The target is a PLAT domain-containing protein, or possibly one domain of it. The site of interest is made mostly of loops, with short stretches of strand and a little helix, and it mixes small residues with polar and acidic ones.

Target sequence: MRTDIKNHISVAQTIAPAAHTATATGTGVDLAGFDAAAVQITVGAVANNAFSVEIQESDQQSTGYTAVANADLDGTEPATLTASTTTLIGYHGIKRYIRAVATDAGTGDAVFGVSVIRGNGRVKP

The binder is an antibody Fv, a heavy and a light variable domain. Numbering runs sequentially along each chain.

Starting design: VH: EVQLVESGGGLVQPGGSLRLSCAASGFTFSDYFMNWVRQAPGKGLEWVSFISPGRGRGYYADSVKGRFTISRDNAKNSLSLQMNSLRDEDTAVYYCARYNTKYGGHGLDVWGQGTTVTVSS VL: DIQMTQSPSSVSASVGDRVTITCRASQGIKKYLAWYQQKPGKAPKFLIYAASNLASGVPSRFSGSGSGTDFTLTISSLQPEDFATYYCLQVGNLPFTFGGGTKVEIK

Backbone model:
């Protein structure tokens, strides 16, 4: 018998699932009220692969983003996207907002999205 | 003027290591994918690796994956290639090249003069 | 990996000749093809991007065409400074791959 995960997490998109043909800068996802976060990168079809993903953090939702240090990531940001994959990267930083940026070398044409999974919010039985 | 200048080439024995450097000037280095391309004596061009803009993540040709590490130091406008476990077939002129998506379309638009790596017993 | 088959491997030509070089990709790359000129002892020079657009400073006697898998570089009237080796590069998918080169020699 499997236990409940659905009521222990919240998921928000940083990069909308879509066909992307240019650099996609994600929206900031607010981590307030959560003690844990992970970033999920879901890739569909890849016609041309020239995207590289960077996870960024800030104290403000729309400004001040800098790359999350390697020491604050559990897992590695993909240098390129692989079709039909899902990648999960843990976030251990202390900033309130995180987002993804998928930088296009100019030839990118791929279907993907990036979500932030927020967990360990207070839950009372 | 946009310039790329490679250094660090030399003679090394099989199994040895070298670190190549590329000094960049005349453009906002951190905005660009940066590349290494090599050319063995009398042979054609072979793309080796790039590193993405910003902090950067490296992507590699299969022939060098696991042995070479590309990196960038944006504060110093410097690109590096750490080459380990070198083999005879790694003997080549190594070029640093900028991948342009902004000013002239998609391609390696600026190249350095090259630095020579010779792997020989 | 996308293989780029470049032909011919060499061509002997005279000043004033029309020279045509082809590249064929093993998979479609839309128009994401660049052309380079390389002279002995020198770094490659950027000639054409996106299959058909001339890079800055490139003479109008150079032209490129093609889309998908078949691409052509044409030199309409060969000049003495055009004797060199020419390479195509596909940038439509990773890893980027070069064609084998075409050496243009004086007859």
């Amino acid at each position: 018998m499997r236990t409940d995960i659905k009521n222990h997490i919240s998921v928000a998109q940083t990069i909308a699932p879509a066909a992307h043909t240019a650099t996609a800068t994600g929206t900031g996802v607010d981590l307030a009220g959560f003690d844990a976060a992970a970033v999920q990168i879901t890739v569909g079809a890849v016609a041309n692969n020239a995207f590289s993903v960077e996870i960024q953090e800030s104290d403000q939702q729309s400004t001040g983003y800098t790359a999350v240090a390697n020491a604050d990531l559990d897992g590695t940001e993909p240098a390129t996207l692989t079709a039909s994959t899902t990648t999960l990267i843990g976030y251990h930083g202390i900033k309130r907002y995180i987002r993804a940026v998928a930088t296009d070398a100019g030839t990118g044409d791929a279907v993907f999205g990036v979500s932030v999974i927020r967990g360990n919010g207070r839950v009372k039985p | 003027e946009v310039q790329l200048v490679e250094s660090g080439g030399g003679l090394v024995q099989p199994g040895g290591s070298l670190r190549l450097s590329c000094a960049a000037s005349g453009f906002t280095f951190s905005d660009y994918f940066m590349n290494w391309v090599r050319q063995a004596p009398g042979k054609g061009l072979e793309w080796v690796s790039f590193i993405s803009p910003g902090r950067g993540r490296g992507y590699y040709a299969d022939s060098v994956k696991g042995r070479f590490t590309i990196s960038r130091d944006n504060a110093k406008n410097s690109l590096s290639l750490q080459m380990n476990s070198l083999r005879d077939e790694d003997t080549a002129v190594y070029y640093c090249a900028r991948y342009n998506t902004k000013y002239g379309g998609h391609g390696l638009d600026v190249w350095g003069q090259g630095t020579t790596v010779t792997v020989s017993s | 990996d996308i293989q780029m088959t470049q032909s011919p491997s060499s061509v002997s030509a005279s000043v004033g000749d029309r020279v045509t070089i082809t590249c064929r990709a093993s998979q479609g790359i839309k128009k994401y093809l660049a052309w380079y000129q390389q002279k002995p002892g020198k770094a490659p020079k950027f000639l054409i991007y996106a299959a058909s657009n001339l890079a800055s400073g490139v003479p109008s006697r150079f032209s490129g065409s093609g889309s998908g898998t078949d691409f052509t570089l044409t030199i309409s009237s060969l000049q003495p400074e055009d004797f060199a080796t020419y390479y195509c590069l596909q940038v439509g998918n990773l890893p980027f791959t070069f064609g084998g080169g075409t050496k243009v020699e004086i007859k």

No experimental data stand behind the structures or outcomes here; all are computed predictions. Each step edits the best design so far, called the reference, and is compared with it.

## Step 1: Heavy position 55

Serine in place of heavy Arg55 is predicted to be an affinity-reducing change. Neither the starting design nor this CDR-H2 variant settles into a reliable position on the target, so contacts cannot explain the difference. The starting design remains the reference.

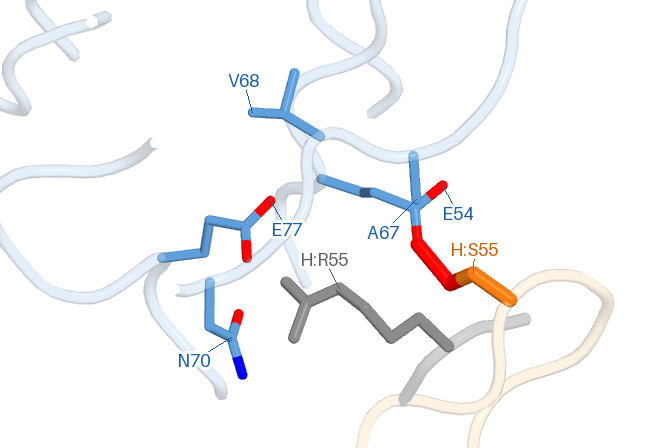
Serine (new, orange) in place of heavy Arg55 (old, gray), with target Glu54, Asn70 and Glu77 among the residues in blue. Dashes in these pictures mark polar contacts in a single prediction; the description keeps to bonds found in a majority of the models.

## Step 2: Heavy position 106

For predicted binding, leucine in place of heavy His106 is beneficial. The complex now takes on a well-defined arrangement, with this CDR-H3 leucine resting against target Gly106. Glycine leaves its backbone exposed, and a nonpolar side chain may cover that surface better than polar histidine. This variant becomes the reference.

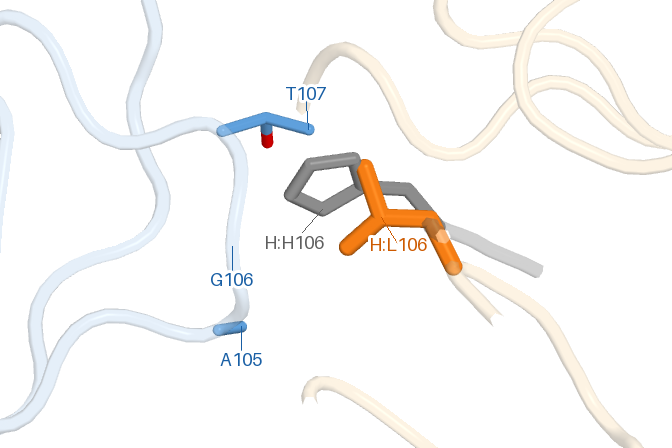
Leucine in place of heavy His106, with target Ala105, Gly106 and Thr107.

## Step 3: Heavy 57 and light 30

Serine in place of heavy Arg57, together with leucine in place of light Lys30, has a strongly unfavorable computed effect. In the reference, the CDR-H2 arginine forms a salt bridge with target Glu77, and the CDR-L1 lysine forms one with target Asp109. Without these positive charges the binder cannot be placed reliably, though this step cannot divide the blame. Neither edit is kept.

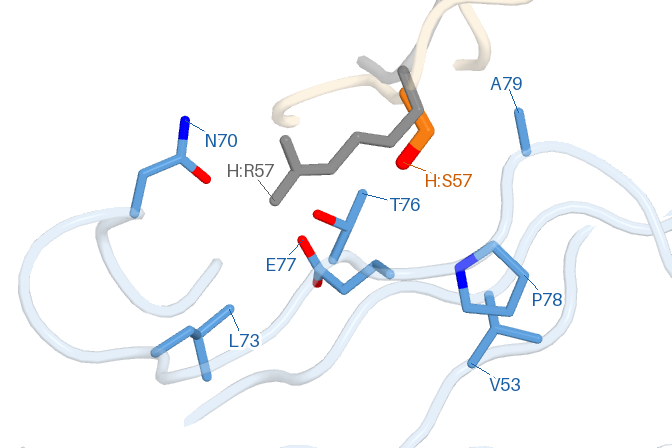
Serine in place of heavy Arg57, with target Asn70, Thr76, Glu77 and Ala79.

## Step 4: Light position 30

Introduced alone, isoleucine in place of light Lys30 severely impairs predicted binding. Isoleucine is shorter and uncharged, so it cannot reproduce the salt bridge to target Asp109. The binder's placement becomes uncertain, suggesting that this charge pair helps anchor the light chain. Lysine stays.

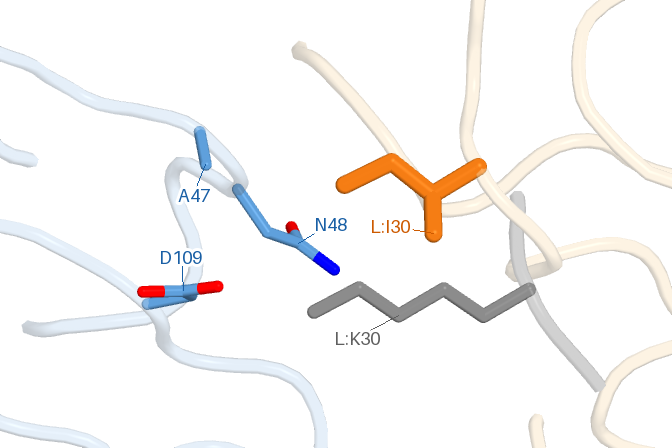
Isoleucine in place of light Lys30, with target Ala47, Asn48 and Asp109.

## Step 5: Heavy 33 and light 32

The model says that lysine in place of heavy Phe33, with methionine in place of light Tyr32, greatly weakens the interface. The CDR-H1 phenylalanine lies across target Thr103, Asp104 and Ala105, while the CDR-L1 tyrosine meets target Thr107. The variant yields no dependable complex, perhaps because flexible chains substitute poorly for flat, rigid rings. Both edits are dropped.

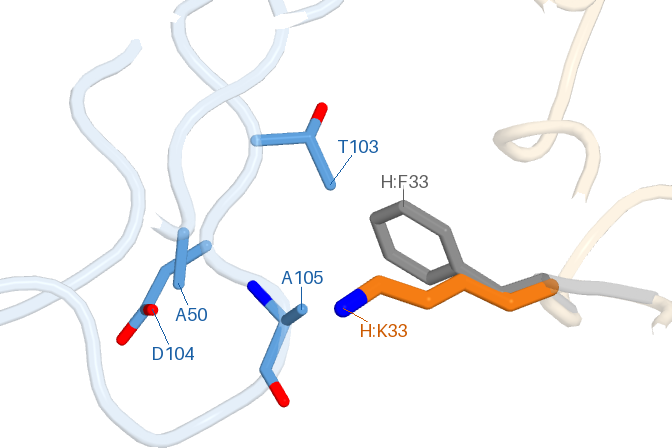
Lysine in place of heavy Phe33, overlaid on the earlier design's pose, with target Thr103, Asp104 and Ala105.

## Step 6: Heavy position 57

Serine in place of heavy Arg57, now on its own, is a strongly affinity-reducing change in the prediction. Besides pairing with target Glu77, the arginine hydrogen-bonds to target Asn70 and lies along Thr76, Glu77 and Ala79. Serine has neither its reach nor its charge, which probably explains why the binder loses its defined position. Arginine stays.

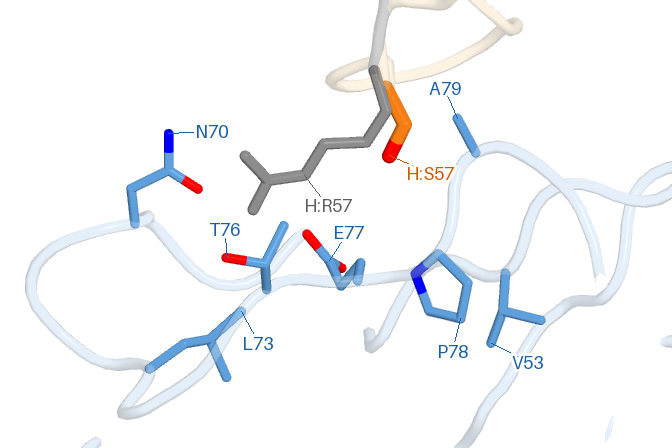
Serine in place of heavy Arg57, with target Asn70, Leu73, Thr76 and Glu77.

## Step 7: Heavy 53 and 57

For modelled binding, methionine in place of heavy Pro53 plus serine in place of heavy Arg57 is very harmful. The CDR-H2 proline touches target Thr103 in the reference, but the variant's contacts are too uncertain to read. Since losing the arginine alone already causes a large drop, we learn little about methionine. The reference is unchanged.

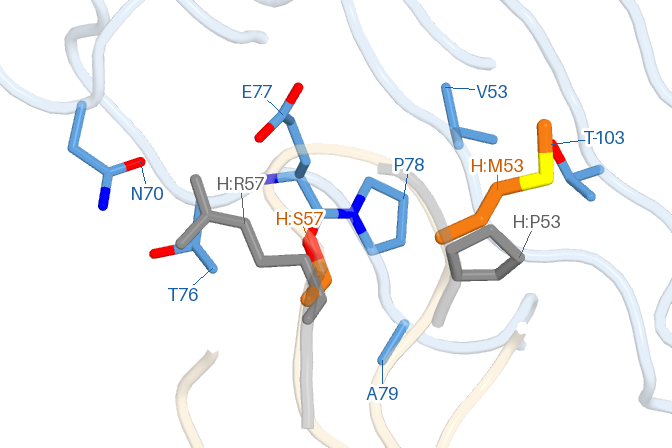
Methionine and serine in place of heavy Pro53 and Arg57, with target Asn70, Glu77 and Thr103.

## Step 8: Light position 93

The computed effect of glutamine in place of light Asn93 is highly unfavorable for binding. This CDR-L3 asparagine hydrogen-bonds to the backbone of target Asn49. Glutamine carries the same amide one carbon farther out, yet no convincing complex emerges, so the spot seems to need the length as well as the chemistry. Asparagine stays.

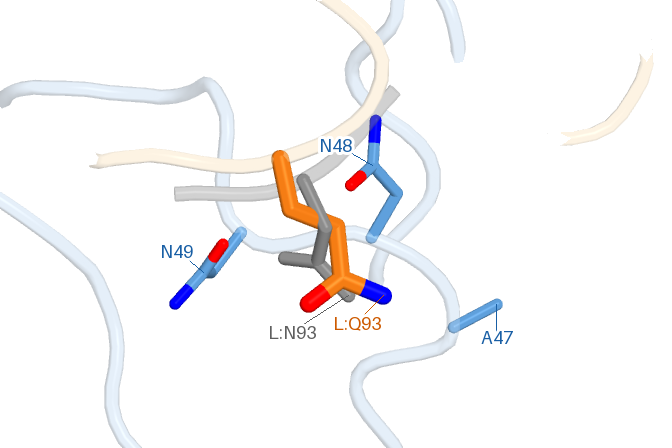
Glutamine in place of light Asn93, with target Ala47, Asn48 and Asn49.

## Step 9: Heavy 33 and 101

Introduced together, tryptophan in place of heavy Phe33 and valine in place of heavy Thr101 improve predicted binding. The larger ring keeps target Ala105 and trades Thr103 and Asp104 for Ser52. In CDR-H3, valine touches target Ala105 as threonine does, with a methyl replacing the hydroxyl, which may suit that nonpolar neighbor.

Elsewhere, light Leu94 gains contact with target Ala50, while heavy Pro53 leaves target Thr103, heavy Leu106 leaves target Gly106, and heavy Arg55 loses its hydrogen bond to target Asn70. This mixed picture credits neither edit individually. Both enter the new reference.

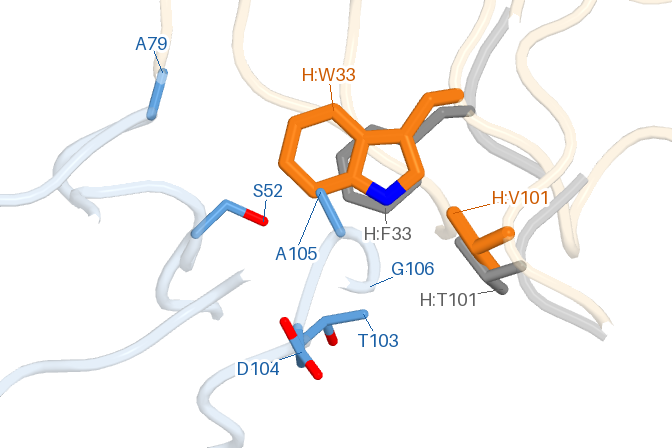
Tryptophan and valine in place of heavy Phe33 and Thr101, with target Ser52, Thr103 and Ala105.

## Step 10: Heavy 33 and 57

According to the model, phenylalanine in place of heavy Trp33, with proline in place of heavy Arg57, sharply weakens the interface. No trustworthy arrangement remains. The smaller ring offers less surface to target Ser52 and Ala105, and proline cannot supply arginine's bonds to target Asn70 and Glu77. Step 6 makes the missing arginine a likely cause. Neither edit carries forward.

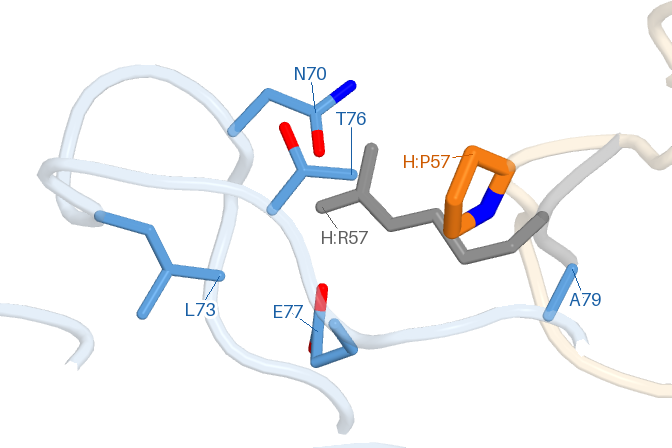
Proline in place of heavy Arg57, overlaid on the earlier design's pose, with target Asn70 and Glu77.

## Step 11: Light position 30

In the updated reference, isoleucine in place of light Lys30 is predicted to be a strongly affinity-reducing change. Target Asp109 loses its salt-bridge partner, and the binder's position is unresolved, as in step 4. The intervening heavy-chain edits apparently cannot compensate, and lysine stays.

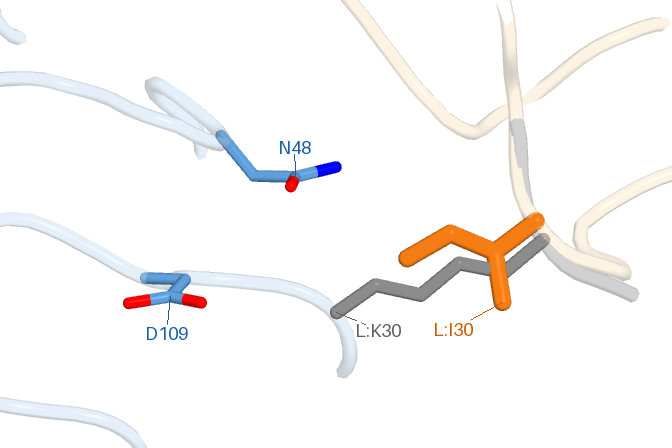
Isoleucine in place of light Lys30, overlaid on the earlier design's pose, with target Asn48 and Asp109.

## Step 12: Heavy position 59

For computed binding, serine in place of heavy Tyr59 is beneficial. The CDR-H2 tyrosine presses against target Thr80, whereas serine only grazes Ala79 and Thr80. However, heavy Phe50 now reaches target Thr80, heavy Leu106 returns to target Gly106, and light Lys30 gains a hydrogen bond to target Asn48. The backbone of light Leu94 gives up some hydrogen bonding to target Asn49.

Removing a bulky ring may let the surrounding residues sit more snugly. This variant becomes the reference.

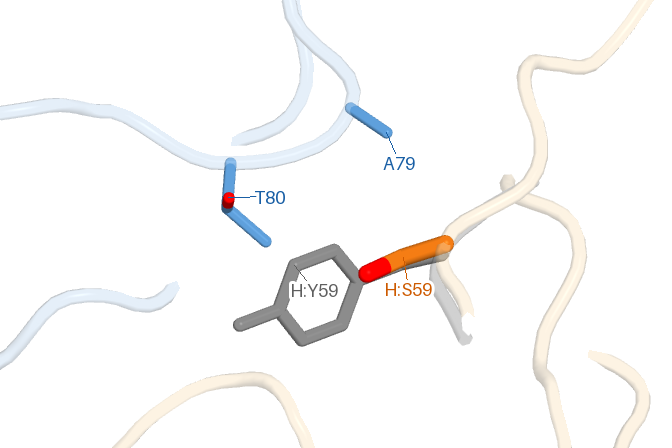
Serine in place of heavy Tyr59, with target Ala79 and Thr80.

## Step 13: Light position 94

The predicted effect of glutamine in place of light Leu94 is roughly neutral for binding. Either residue touches target Ala50 and Thr80 and makes a backbone-to-backbone hydrogen bond with target Asn49. That bond uses no side-chain atoms, which may explain the tolerance in this part of CDR-L3. The reference keeps leucine.

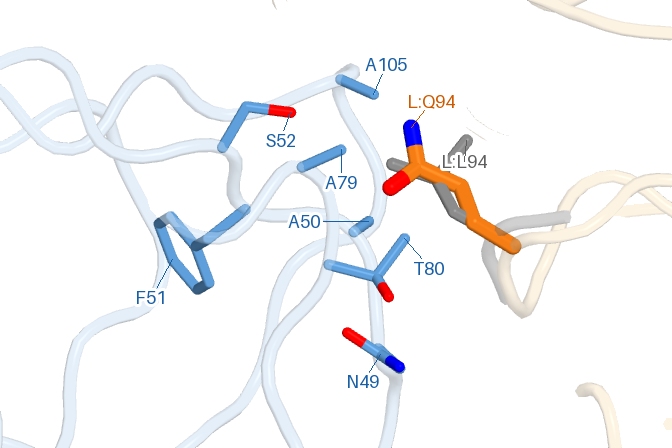
Glutamine in place of light Leu94, with target Asn49, Ala50 and Thr80.

## Step 14: Heavy position 99

When introduced into this binder, threonine in place of heavy Tyr99 greatly impairs modelled binding. The CDR-H3 tyrosine rests on target Ala105 and hydrogen-bonds to its backbone. Threonine also has a hydroxyl but is probably too short, and makes no lasting contact. Heavy Leu106 also slips off target Gly106, and light Lys30 no longer lies against target Asn48. Tyrosine stays.

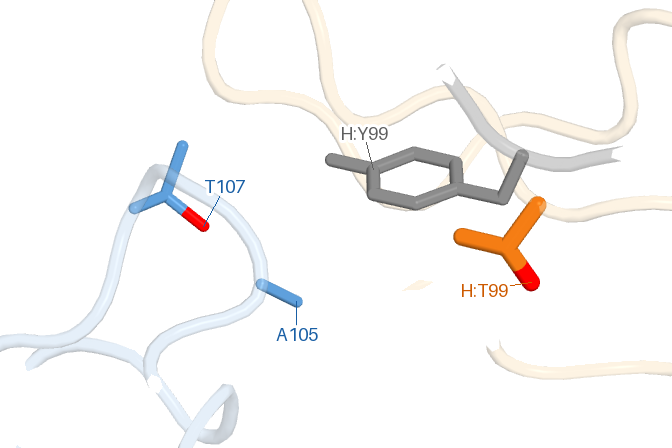
Threonine in place of heavy Tyr99, with target Ala105 and Thr107.

## Step 15: Heavy position 33

The model says tyrosine in place of heavy Trp33 leaves the interface about as strong. In the current reference, tryptophan covers target Thr103, Asp104 and Ala105. Tyrosine touches target Ser52 and Ala105 and hydrogen-bonds to Ser52 and the Thr103 backbone. Heavy Pro53 also regains target Thr103, and the light Gly92 backbone bonds to target Thr107. These additions may offset the smaller ring. The reference keeps tryptophan.

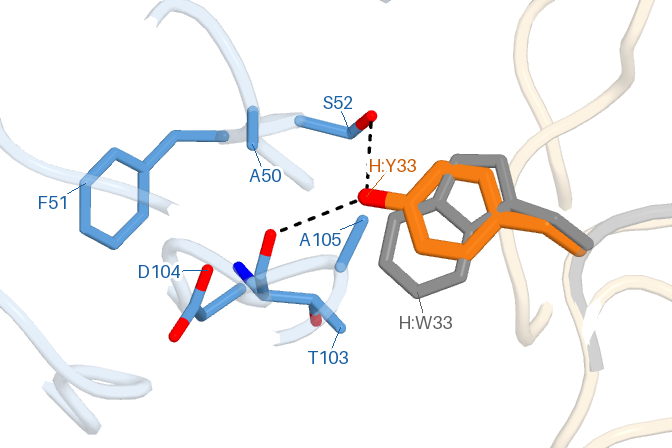
Tyrosine in place of heavy Trp33, with target Ser52, Thr103, Asp104 and Ala105.

## Step 16: Heavy position 33

Phenylalanine in place of heavy Trp33 is computed to be an affinity-reducing change. It keeps target Thr103 and Ala105 but loses Asp104, although heavy Pro53 picks up target Thr103. Phenylalanine has neither tryptophan's breadth nor tyrosine's hydroxyl, a plausible reason for the drop. Tryptophan stays, and it likely contributes to the gain in step 9.

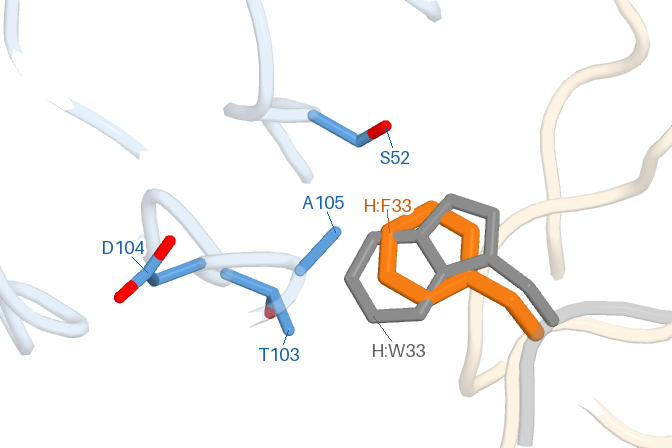
Phenylalanine in place of heavy Trp33, with target Ser52, Thr103, Asp104 and Ala105.

## The best design

The reference from step 12 is the best overall, with far better predicted binding than the start. Its edits are all in the heavy chain: tryptophan in place of Phe33, serine in place of Tyr59, valine in place of Thr101 and leucine in place of His106.

Final design: VH: EVQLVESGGGLVQPGGSLRLSCAASGFTFSDYWMNWVRQAPGKGLEWVSFISPGRGRGSYADSVKGRFTISRDNAKNSLSLQMNSLRDEDTAVYYCARYNVKYGGLGLDVWGQGTTVTVSS VL: DIQMTQSPSSVSASVGDRVTITCRASQGIKKYLAWYQQKPGKAPKFLIYAASNLASGVPSRFSGSGSGTDFTLTISSLQPEDFATYYCLQVGNLPFTFGGGTKVEIK

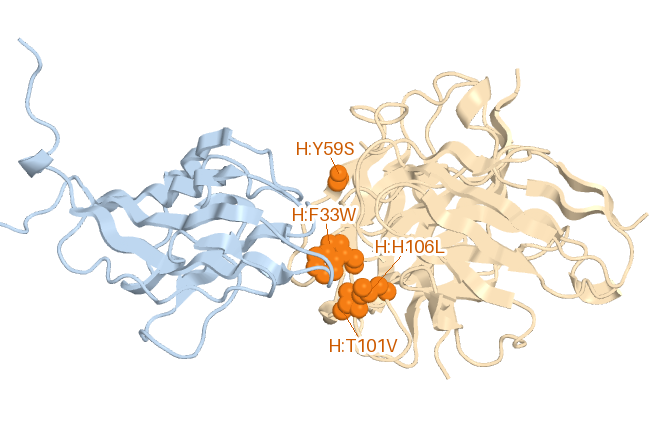
The whole final complex, with the target pale blue, the binder pale orange and side chains that differ from the start as orange spheres.

## What this target wants

The predictions favor long, positively charged side chains opposite the target's acidic loop residues: heavy Arg57 at target Glu77, and light Lys30 at target Asp109. In the final complex, heavy Arg55 also bonds to target Glu77 and Asn70, which may explain step 1.

Along target Thr103 to Thr107, they favor aromatic and nonpolar cover. That means tryptophan or tyrosine at heavy 33, tyrosine at heavy 99 and leucine at heavy 106. Heavy Val101 and light Tyr32 sit here too, though neither position is tested alone.

Around target Asn48 and Asn49, the predictions favor asparagine at light 93, flanked by backbone hydrogen bonds, while light 94 accepts leucine or glutamine. Near target Thr80, they prefer a small serine to tyrosine at heavy 59, leaving the packing to heavy Phe50.

The edits to avoid, by these predictions, are those that remove the positive charges, lengthen light Asn93, shorten heavy Tyr99, or shrink the ring at heavy 33 without offering hydrogen bonds in return.